# Tuning an antibody against a RelE/ParE family toxin

The target is a type II toxin-antitoxin system RelE/ParE family toxin from Leucothrix.

Target sequence: MEVRFTTPALTDLEELRSYLSTRSPSGLANVIRDIEATVKEIPGSINKGLRTPRDDVWEKISPKYQYRIPYYVRENIVYVLRVYHPRREPLNYEDIVNLT

Starting antibody Fv, numbered sequentially along each chain: VH: EVQLVESGPALVKPTQTLTLTCSFSGFSLSELFMIISWIRQPPGKALEWLALIFSLGELNYITYSSSLKTRLTISKDTSKSQVVLTMTNMDPVDTATYYCARDGINPSNPSFYFDLWGRGTLVTVSS VL: QPVLTQPPSASGTPGQRVTISCSGSSSNLDRSVISWYQQVPGTAPKLLIYGNNKRPSGVPDRFSGSKSATSASLAISGLQSEDEADYYCAAQESPFTLRTVFGGGTKLTVL

Predicted starting complex, target first:
Amino acid sequence: MEVRFTTPALTDLEELRSYLSTRSPSGLANVIRDIEATVKEIPGSINKGLRTPRDDVWEKISPKYQYRIPYYVRENIVYVLRVYHPRREPLNYEDIVNLT
Amino acid sequence: EVQLVESGPALVKPTQTLTLTCSFSGFSLSELFMIISWIRQPPGKALEWLALIFSLGELNYITYSSSLKTRLTISKDTSKSQVVLTMTNMDPVDTATYYCARDGINPSNPSFYFDLWGRGTLVTVSS
Amino acid sequence: QPVLTQPPSASGTPGQRVTISCSGSSSNLDRSVISWYQQVPGTAPKLLIYGNNKRPSGVPDRFSGSKSATSASLAISGLQSEDEADYYCAAQESPFTLRTVFGGGTKLTVL
Repeated sequence: MEVRFTTPALTDLEELRSYLSTRSPSGLANVIRDIEATVKEIPGSINKGLRTPRDDVWEKISPKYQYRIPYYVRENIVYVLRVYHPRREPLNYEDIVNLT
Repeated sequence: EVQLVESGPALVKPTQTLTLTCSFSGFSLSELFMIISWIRQPPGKALEWLALIFSLGELNYITYSSSLKTRLTISKDTSKSQVVLTMTNMDPVDTATYYCARDGINPSNPSFYFDLWGRGTLVTVSS
Repeated sequence: QPVLTQPPSASGTPGQRVTISCSGSSSNLDRSVISWYQQVPGTAPKLLIYGNNKRPSGVPDRFSGSKSATSASLAISGLQSEDEADYYCAAQESPFTLRTVFGGGTKLTVL
């Protein structure tokens, strides 16, 4: 089953990259790896994740950095709709000692 | 500076497979993601988008033109800083200038646009 | 499938203001975000406008873009002879696909 990103999901990723690239380049790499691993598991996973108010939309959460990844399946294609972090707690940038 | 350069044959016979390469220079290929599209333009005609590819970490994500999907394959060789497009079963109507371009992303008004273009390469399909 | 329709040609004299339209054939443009490209004959296209109305660095402010629910426009004020080129609008096919569609192009002649 193929995975595709929607325009809003790619814009979320670009905003993330723009924000972290100057603040924490190594943190950005770790976040992207966490998101990609989560997305990679969607096509074959028995666990679809959290249900949403829409019957046809499920949400995965990246295990390390807690990014929310709503998706739907249409015509045997997984569409990643968004990649976002609910802003309950900001990232602790004092822990980012590897900032360049 | 990032530059894009297309390369490939100037002449292809009908039914042959076309292989085009987009090479990057002056810049290391970003592993996070960098979106590259192929676009063609028949002589005196409009631009036509063909395909894109980008990476998120280690995986590639690809989208093709719906009308040409069965004839197109796009791949990426990060070790050579190249994107490769193949198009099968070439026909004289496929005669065009082929461009590779970088897709920029506008997050405030979510959209894509082509902020960097190669010079283009003319491919003539003739018996 | 979405089609972006442009007039095949436009003309003006130096110093005038010219507009080039871009409209959807089967749906409104309300959710579409338009970019515009200039192509001088024999050269690659060059980005003029993105995000409906934003100019990248190096594009003169006499180029401007606008969009309504039904159409988009590229305006060129203070028309100059070097503005003679083909102009293309582009948009995503839909908000959920990454496919781009181009308008048919407009050949601008400076008289």

Nothing here is measured in a lab: all structures and outcomes are computed predictions.

## Variant 1

Q: VH L59 touches target E36 and K40, VH P110 touches target T11, and VL R99 sits near the like-charged target R4. Should VH L59W + VH P110T + VL R99Q be considered a predicted gain-of-binding variant?

A: No, predicted binding drops sharply. VH W59 adds target V3 and V39, VH T110 shifts to target T7 and P8, and VL Q99 makes no lasting contact. Tryptophan may be too bulky here. The starting design remains the template, the best design so far, which only an improvement replaces.

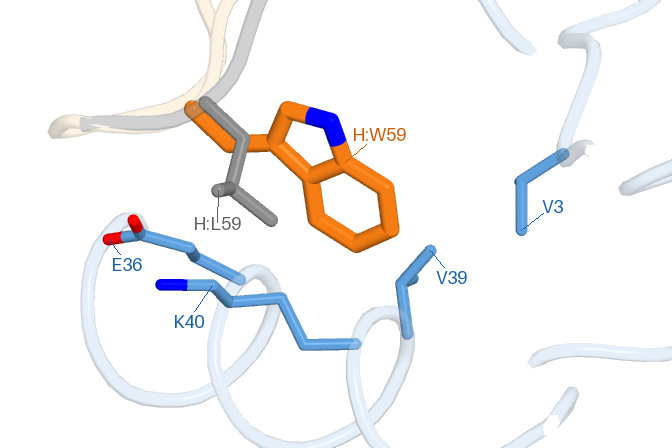
VH L59W beside target V3, E36, V39 and K40, with the old side chain gray, the new one orange and target residues blue. Dashes in these pictures mark polar contacts in a single prediction; some don't hold up in repeat predictions, and the text doesn't count them.

## Variant 2

Q: The VH E58 backbone hydrogen-bonds to target E36, and VH S111 grazes target T7 and T11. Does VH E58D + VH S111Q retain, exceed or fall short of the template's modelled binding?

A: It falls short. VH D58 keeps the bond but puts its negative charge near target E36, a plausible source of repulsion. VH Q111 only brushes target T7.

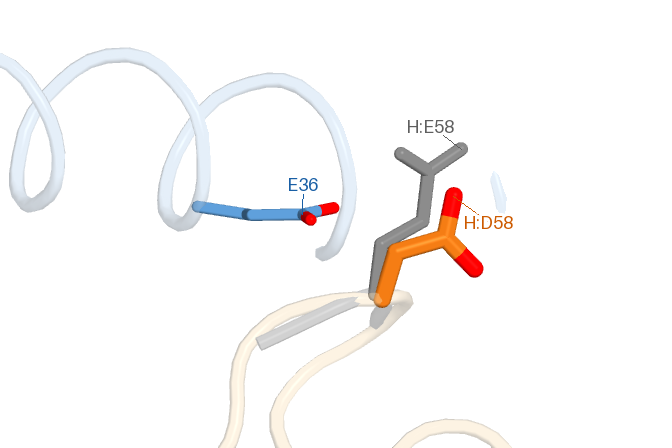
VH E58D beside target E36.

## Variant 3

Q: VH L32 rests on target R17, L28 and I32, VH F54 on target F5 and L10, and VH Y61 on target F5. Does VH L32F + VH F54M + VH Y61E make a better predicted binder?

A: No, a worse one. VH F32 and M54 keep the same partners, while VH E61 forms a salt bridge with target R4 and a hydrogen bond to the target F5 backbone. These contacts do not explain the loss.

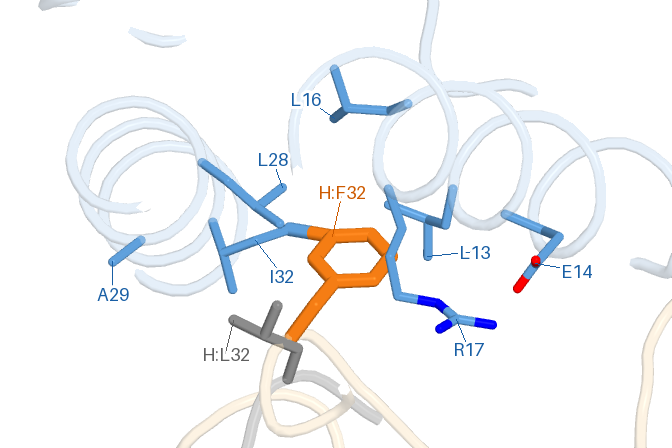
VH L32F among target residues including R17, L28 and I32.

## Variant 4

Q: VH I105 lies against target T11 and E14, and VH P107 against target E15. Is VH I105R + VH P107Y expected to raise affinity?

A: No, predicted affinity is about unchanged, and the template stays. VH R105 moves to target L10, and VH Y107 covers target E14, E15 and S18. Packing lost at VH L56 and F112 may offset that wider coverage.

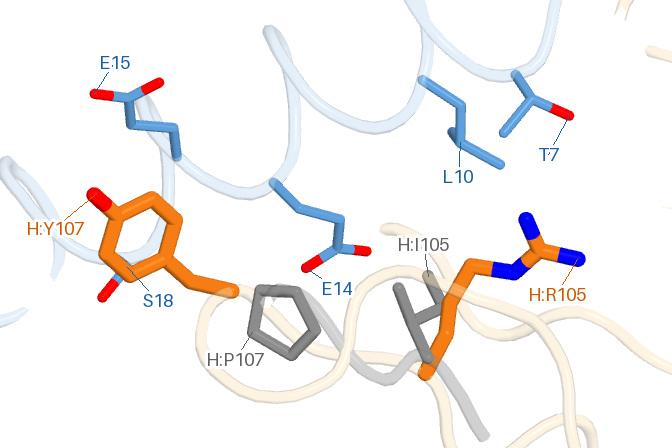
VH P107Y + VH I105R near target L10, E14, E15 and S18, with the old binder laid onto the new pose.

## Variant 5

Q: VH I105 touches target T11 and E14, and VL F96 touches target T6. Should VH I105V + VL F96Y count as a predicted gain-of-binding variant?

A: No, it loses predicted binding. VH V105 keeps both partners. VL Y96 adds target Y72, Y79, V97 and L99, and hydrogen-bonds to the target V97 backbone. The interface looks richer, so the cause of the decline is unclear.

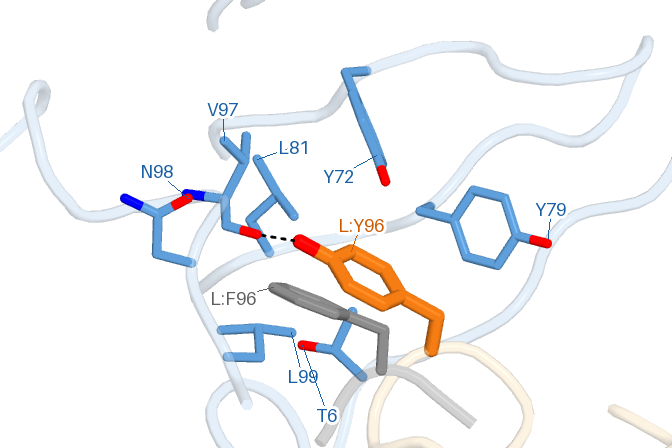
VL F96Y near target T6, Y72, Y79, V97 and L99.

## Variant 6

Q: VL Q92 skims target T7, and VL L98 leans on target L10. Does VL Q92S + VL L98I retain, exceed or fall short of the template's computed binding?

A: It falls far short. VL S92 has no stable partner, and VL I98 hardly reaches target F5 and L10. Isoleucine branches closer to the backbone than leucine, and may give up packing here with nothing in return.

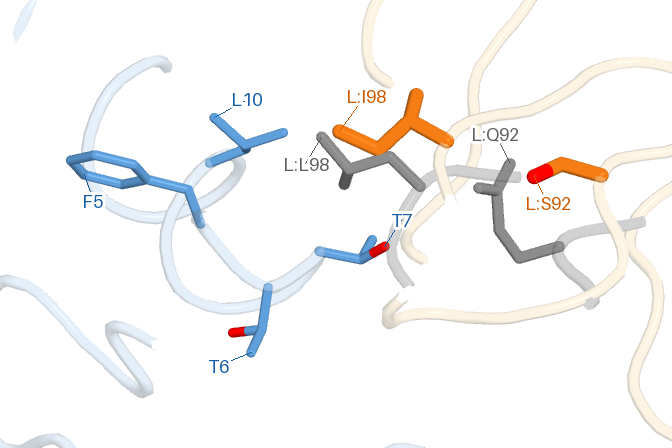
VL L98I + VL Q92S beside target F5, T6, T7 and L10.

## Variant 7

Q: VH Y61 contacts target F5, while VH N106 just reaches target T11. Does VH Y61D + VH N106K make a better predicted binder?

A: No, it is much the same and is not kept. VH D61 retains target F5, hydrogen-bonds to its backbone and forms a salt bridge with target R4. VH K106 stays peripheral. The cost of stripping water from the charges may cancel the new bonds.

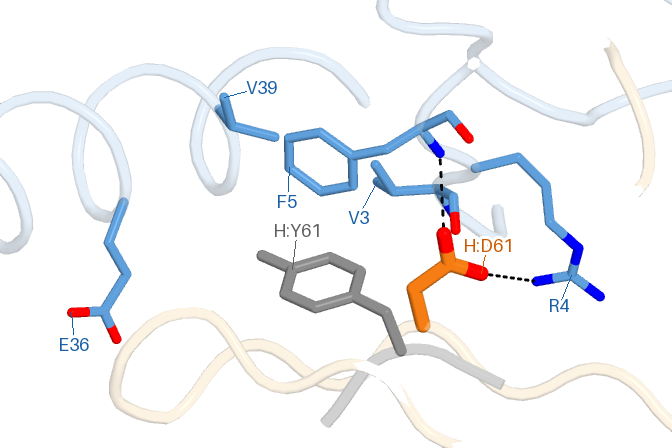
VH Y61D near target V3, R4, F5, E36 and V39.

## Variant 8

Q: VH L56 nestles among target F5, L13, I32 and E36, and VH Y61 also meets target F5. Is VH L56A + VH Y61W predicted to gain affinity?

A: No, modelled affinity falls steeply. VH A56 only grazes target I32, while VH W61 lies against target R4 and F5. Alanine probably leaves a largely hydrophobic patch unfilled, though the tryptophan could share the blame.

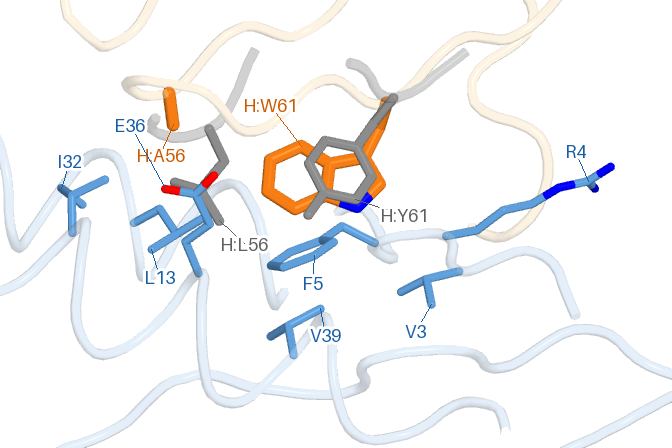
VH Y61W + VH L56A near target R4, F5, L13, I32 and E36.

## Variant 9

Q: VL F96 touches target T6, and VL L98 touches target L10. Should VL F96E + VL L98M be considered a predicted gain-of-binding variant?

A: No, computed binding weakens. VL E96 moves to target L99, and VL M98 keeps target L10. Elsewhere, VH L56 leaves target L13 and VH L59 loses its backbone bond to target E36, so the cost may come from a shifted fit.

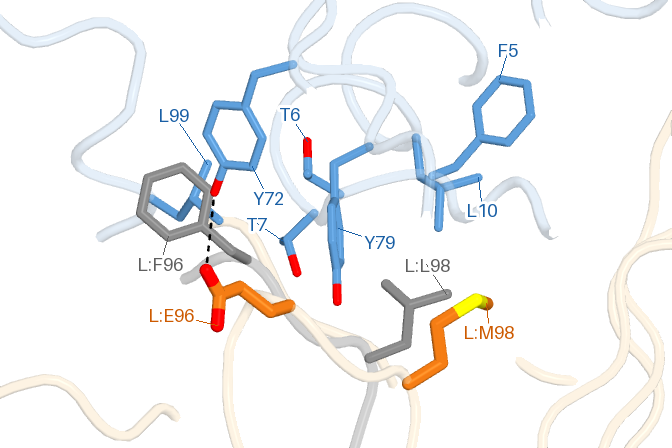
VL F96E + VL L98M near target T6, L10, Y79 and L99.

## Variant 10

Q: VH L32 contacts target R17, L28 and I32, VL F96 contacts target T6, and VL T97 has no regular partner. Does VH L32P + VL F96K + VL T97E retain, exceed or fall short of the template's predicted binding?

A: It exceeds it and becomes the template. VL E97 forms a salt bridge with target R4 and a hydrogen bond to target Y79. VL K96 lies along target Y79, L99 and T100, while VH P32 keeps only target R17. Giving an idle position a complementary charge plausibly helps, but no mutation is tested alone.

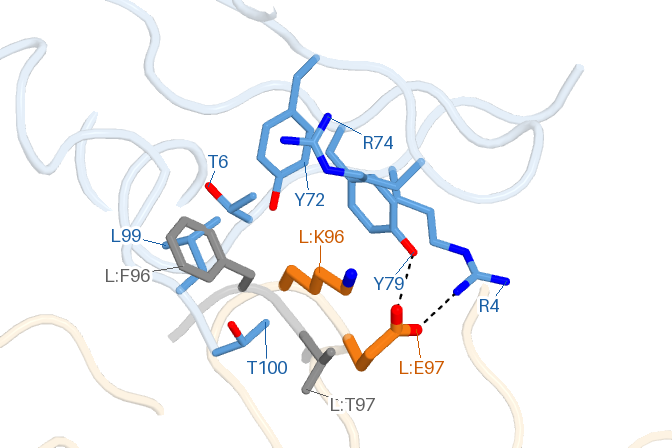
VL F96K + VL T97E near target R4, T6, Y79, L99 and T100.

## Variant 11

Q: VH F33 covers target L13, E14 and R17, and VL K96 meets target Y79, L99 and T100. Does VH F33G + VL K96Y make a better predicted binder?

A: No, a much worse one. VH G33 scarcely reaches target E14, and VL Y96 turns to target T6 and Y72. Glycine removes the ring from the target helix and may loosen its own loop, although both variants containing VL Y96 fare poorly.

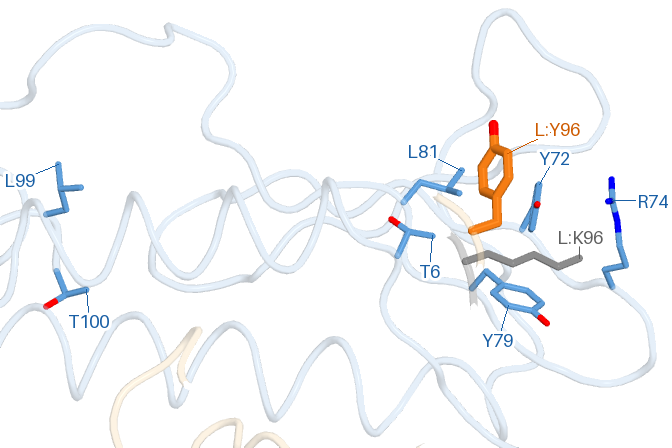
VL K96Y near target T6, Y72, Y79, L99 and T100.

## Variant 12

Q: VL R31 hydrogen-bonds to the target N98 backbone, and VL E97 engages target R4 and Y79. Is VL R31P + VL E97S expected to raise affinity?

A: No, it reduces predicted affinity. Neither new residue holds a contact with the target. Losing a salt bridge and hydrogen bonds is the likely reason, though the two mutations' shares cannot be separated.

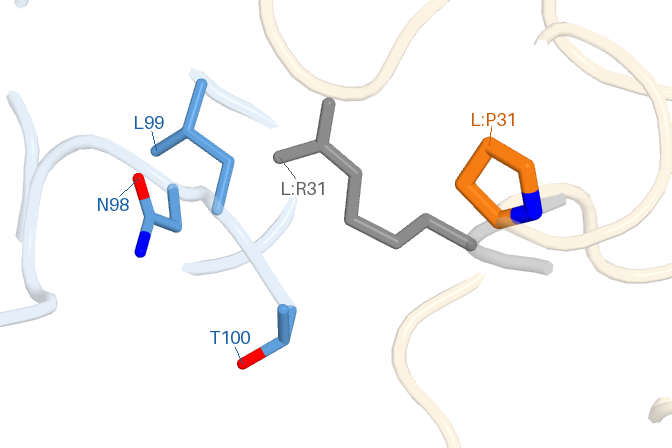
VL R31P beside target N98, L99 and T100.

## Variant 13

Q: VH L56 now touches target F5 and L13. VL P95 bonds through its backbone to target T7 and rests on target L99. Should VH L56Y + VL P95L count as a predicted gain-of-binding variant?

A: No, the predicted loss is large. VH Y56 touches only target I32, whereas VL L95 keeps its partners and adds a backbone bond to target L99. Hydrogen bonds to target E36 and Y79 disappear elsewhere. Tyrosine may be too large and polar for the leucine's site.

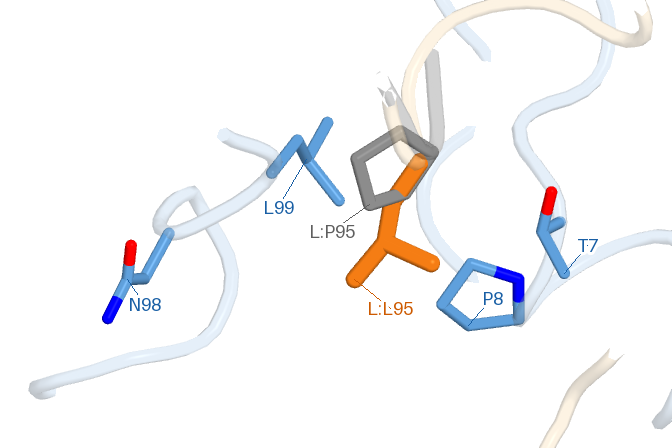
VL P95L beside target T7, P8, N98 and L99.

## Variant 14

Q: VH F54 touches target L10, the VH E58 backbone bonds to target E36, and VL E97 pairs with target R4 and Y79. Does VH F54H + VH E58L + VL E97W retain, exceed or fall short of the template's modelled binding?

A: It falls far short. The antibody cannot be placed reliably on the target, so its new contacts are unknown. Tryptophan cannot form the salt bridge to target R4, which is one possible cause.

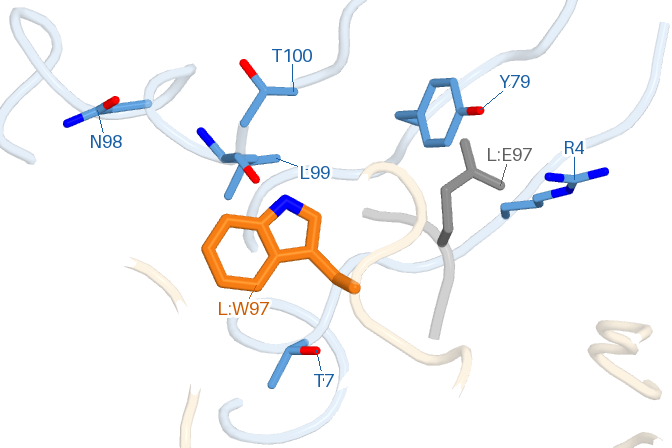
VL E97W near target R4, T7 and Y79, with the variant laid onto the template's pose.

## Variant 15

Q: VH F54 sits on target L10. VH L59 touches target E36 and K40, with a backbone bond to the former. Does VH F54I + VH L59S make a better predicted binder?

A: Yes, it does, and both mutations enter the template. VH I54 keeps target L10. VH S59 gives up target K40 but adds a hydrogen bond to target E36, and VH P32 and L56 regain target I32. A hydroxyl suits that carboxylate, and the smaller side chains may let their neighbours settle closer.

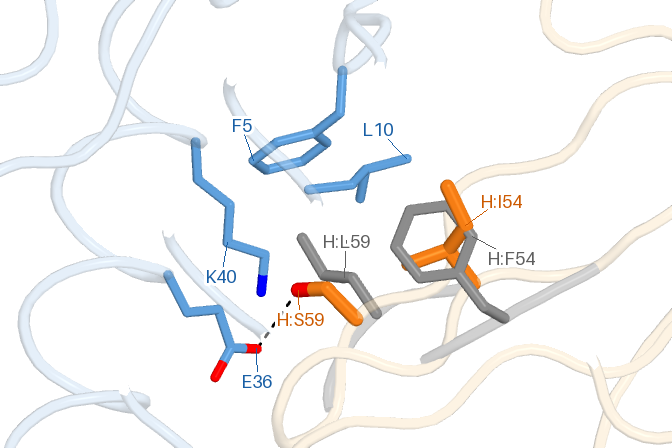
VH L59S + VH F54I beside target F5, L10, E36 and K40.

## Variant 16

Q: VL S94 brushes target T7 and L99, and VL L98 lies against target L10. Is VL S94A + VL L98N predicted to gain affinity?

A: No, computed affinity is about the same, and the template stays. VL A94 remains marginal, while VL N98 hydrogen-bonds to the target F5 backbone. That bond may compensate for the lost hydrophobic contact.

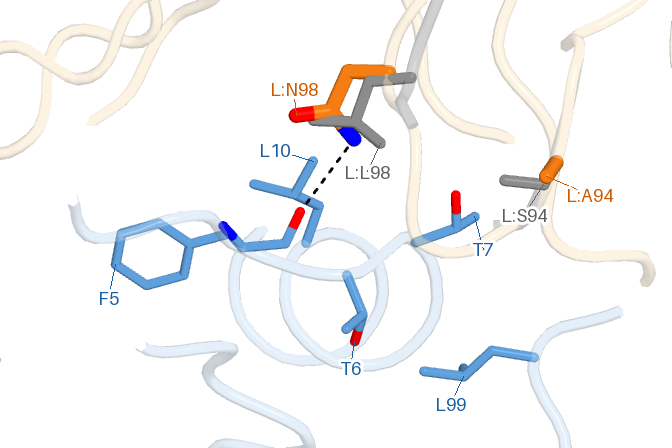
VL L98N + VL S94A near target F5, T7, L10 and L99.

## Variant 17

Q: VH P107 touches target E15, and VH P110 now only grazes target T7 and T11. Should VH P107T + VH P110S be considered a predicted gain-of-binding variant?

A: Yes, it gains predicted binding and becomes the template. VH T107 spans target T11, E14 and E15, and VH S110 hydrogen-bonds to target T11. Replacing rigid prolines with small hydroxyl-bearing residues may let CDR-H3 follow this polar helix face more closely.

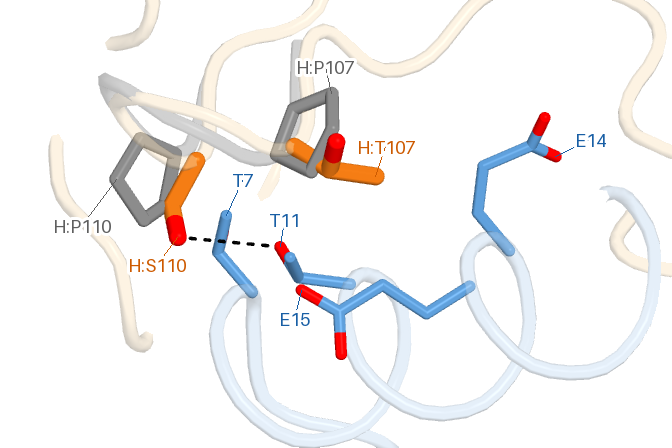
VH P107T + VH P110S beside target T7, T11, E14 and E15.

## The resulting design

Variant 17 is the best overall, with a confidently modelled interface and predicted binding far better than at the start. It carries VH L32P + VH F54I + VH L59S + VH P107T + VH P110S + VL F96K + VL T97E.

Final sequence: VH: EVQLVESGPALVKPTQTLTLTCSFSGFSLSEPFMIISWIRQPPGKALEWLALIISLGESNYITYSSSLKTRLTISKDTSKSQVVLTMTNMDPVDTATYYCARDGINTSNSSFYFDLWGRGTLVTVSS VL: QPVLTQPPSASGTPGQRVTISCSGSSSNLDRSVISWYQQVPGTAPKLLIYGNNKRPSGVPDRFSGSKSATSASLAISGLQSEDEADYYCAAQESPKELRTVFGGGTKLTVL

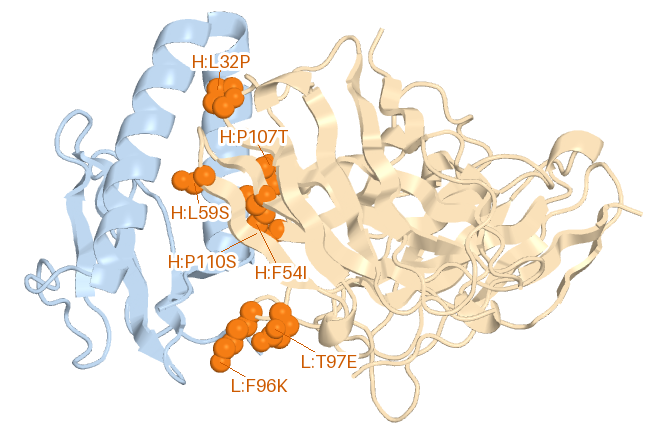
The whole final complex, with the target pale blue, the binder pale orange and side chains that differ from the start as orange spheres.

## What this target wants from a binder

Every variant combines mutations, so preferences at single positions are inferences.

The predictions favor a hydrophobic centre over target F5, L10, L13 and I32. It is carried by aromatic rings at VH 33, 61 and 112, leucine at VH 56, and aliphatic side chains at VH 54 and VL 98. The last of these also seems to tolerate an asparagine that bonds to the target backbone.

Around that centre, they favor matched polar groups: serine at VH 59 for target E36, threonine and serine at VH 107 and 110 for target T11, E14 and E15, and glutamate at VL 97 for target R4. VL R31 and K96 meet the target's C-terminal tail. Backbone bonds tie VH 58 and 59 to target E36, and VL 95 to target T7.

The predictions disfavor variants that strip the ring from VH 33, put alanine or tyrosine at VH 56, place tryptophan at VH 59, bring negative charge near target E36 or remove the acid from VL 97. Extra contacts alone, especially from larger aromatic residues, are no dependable guide to better predicted binding.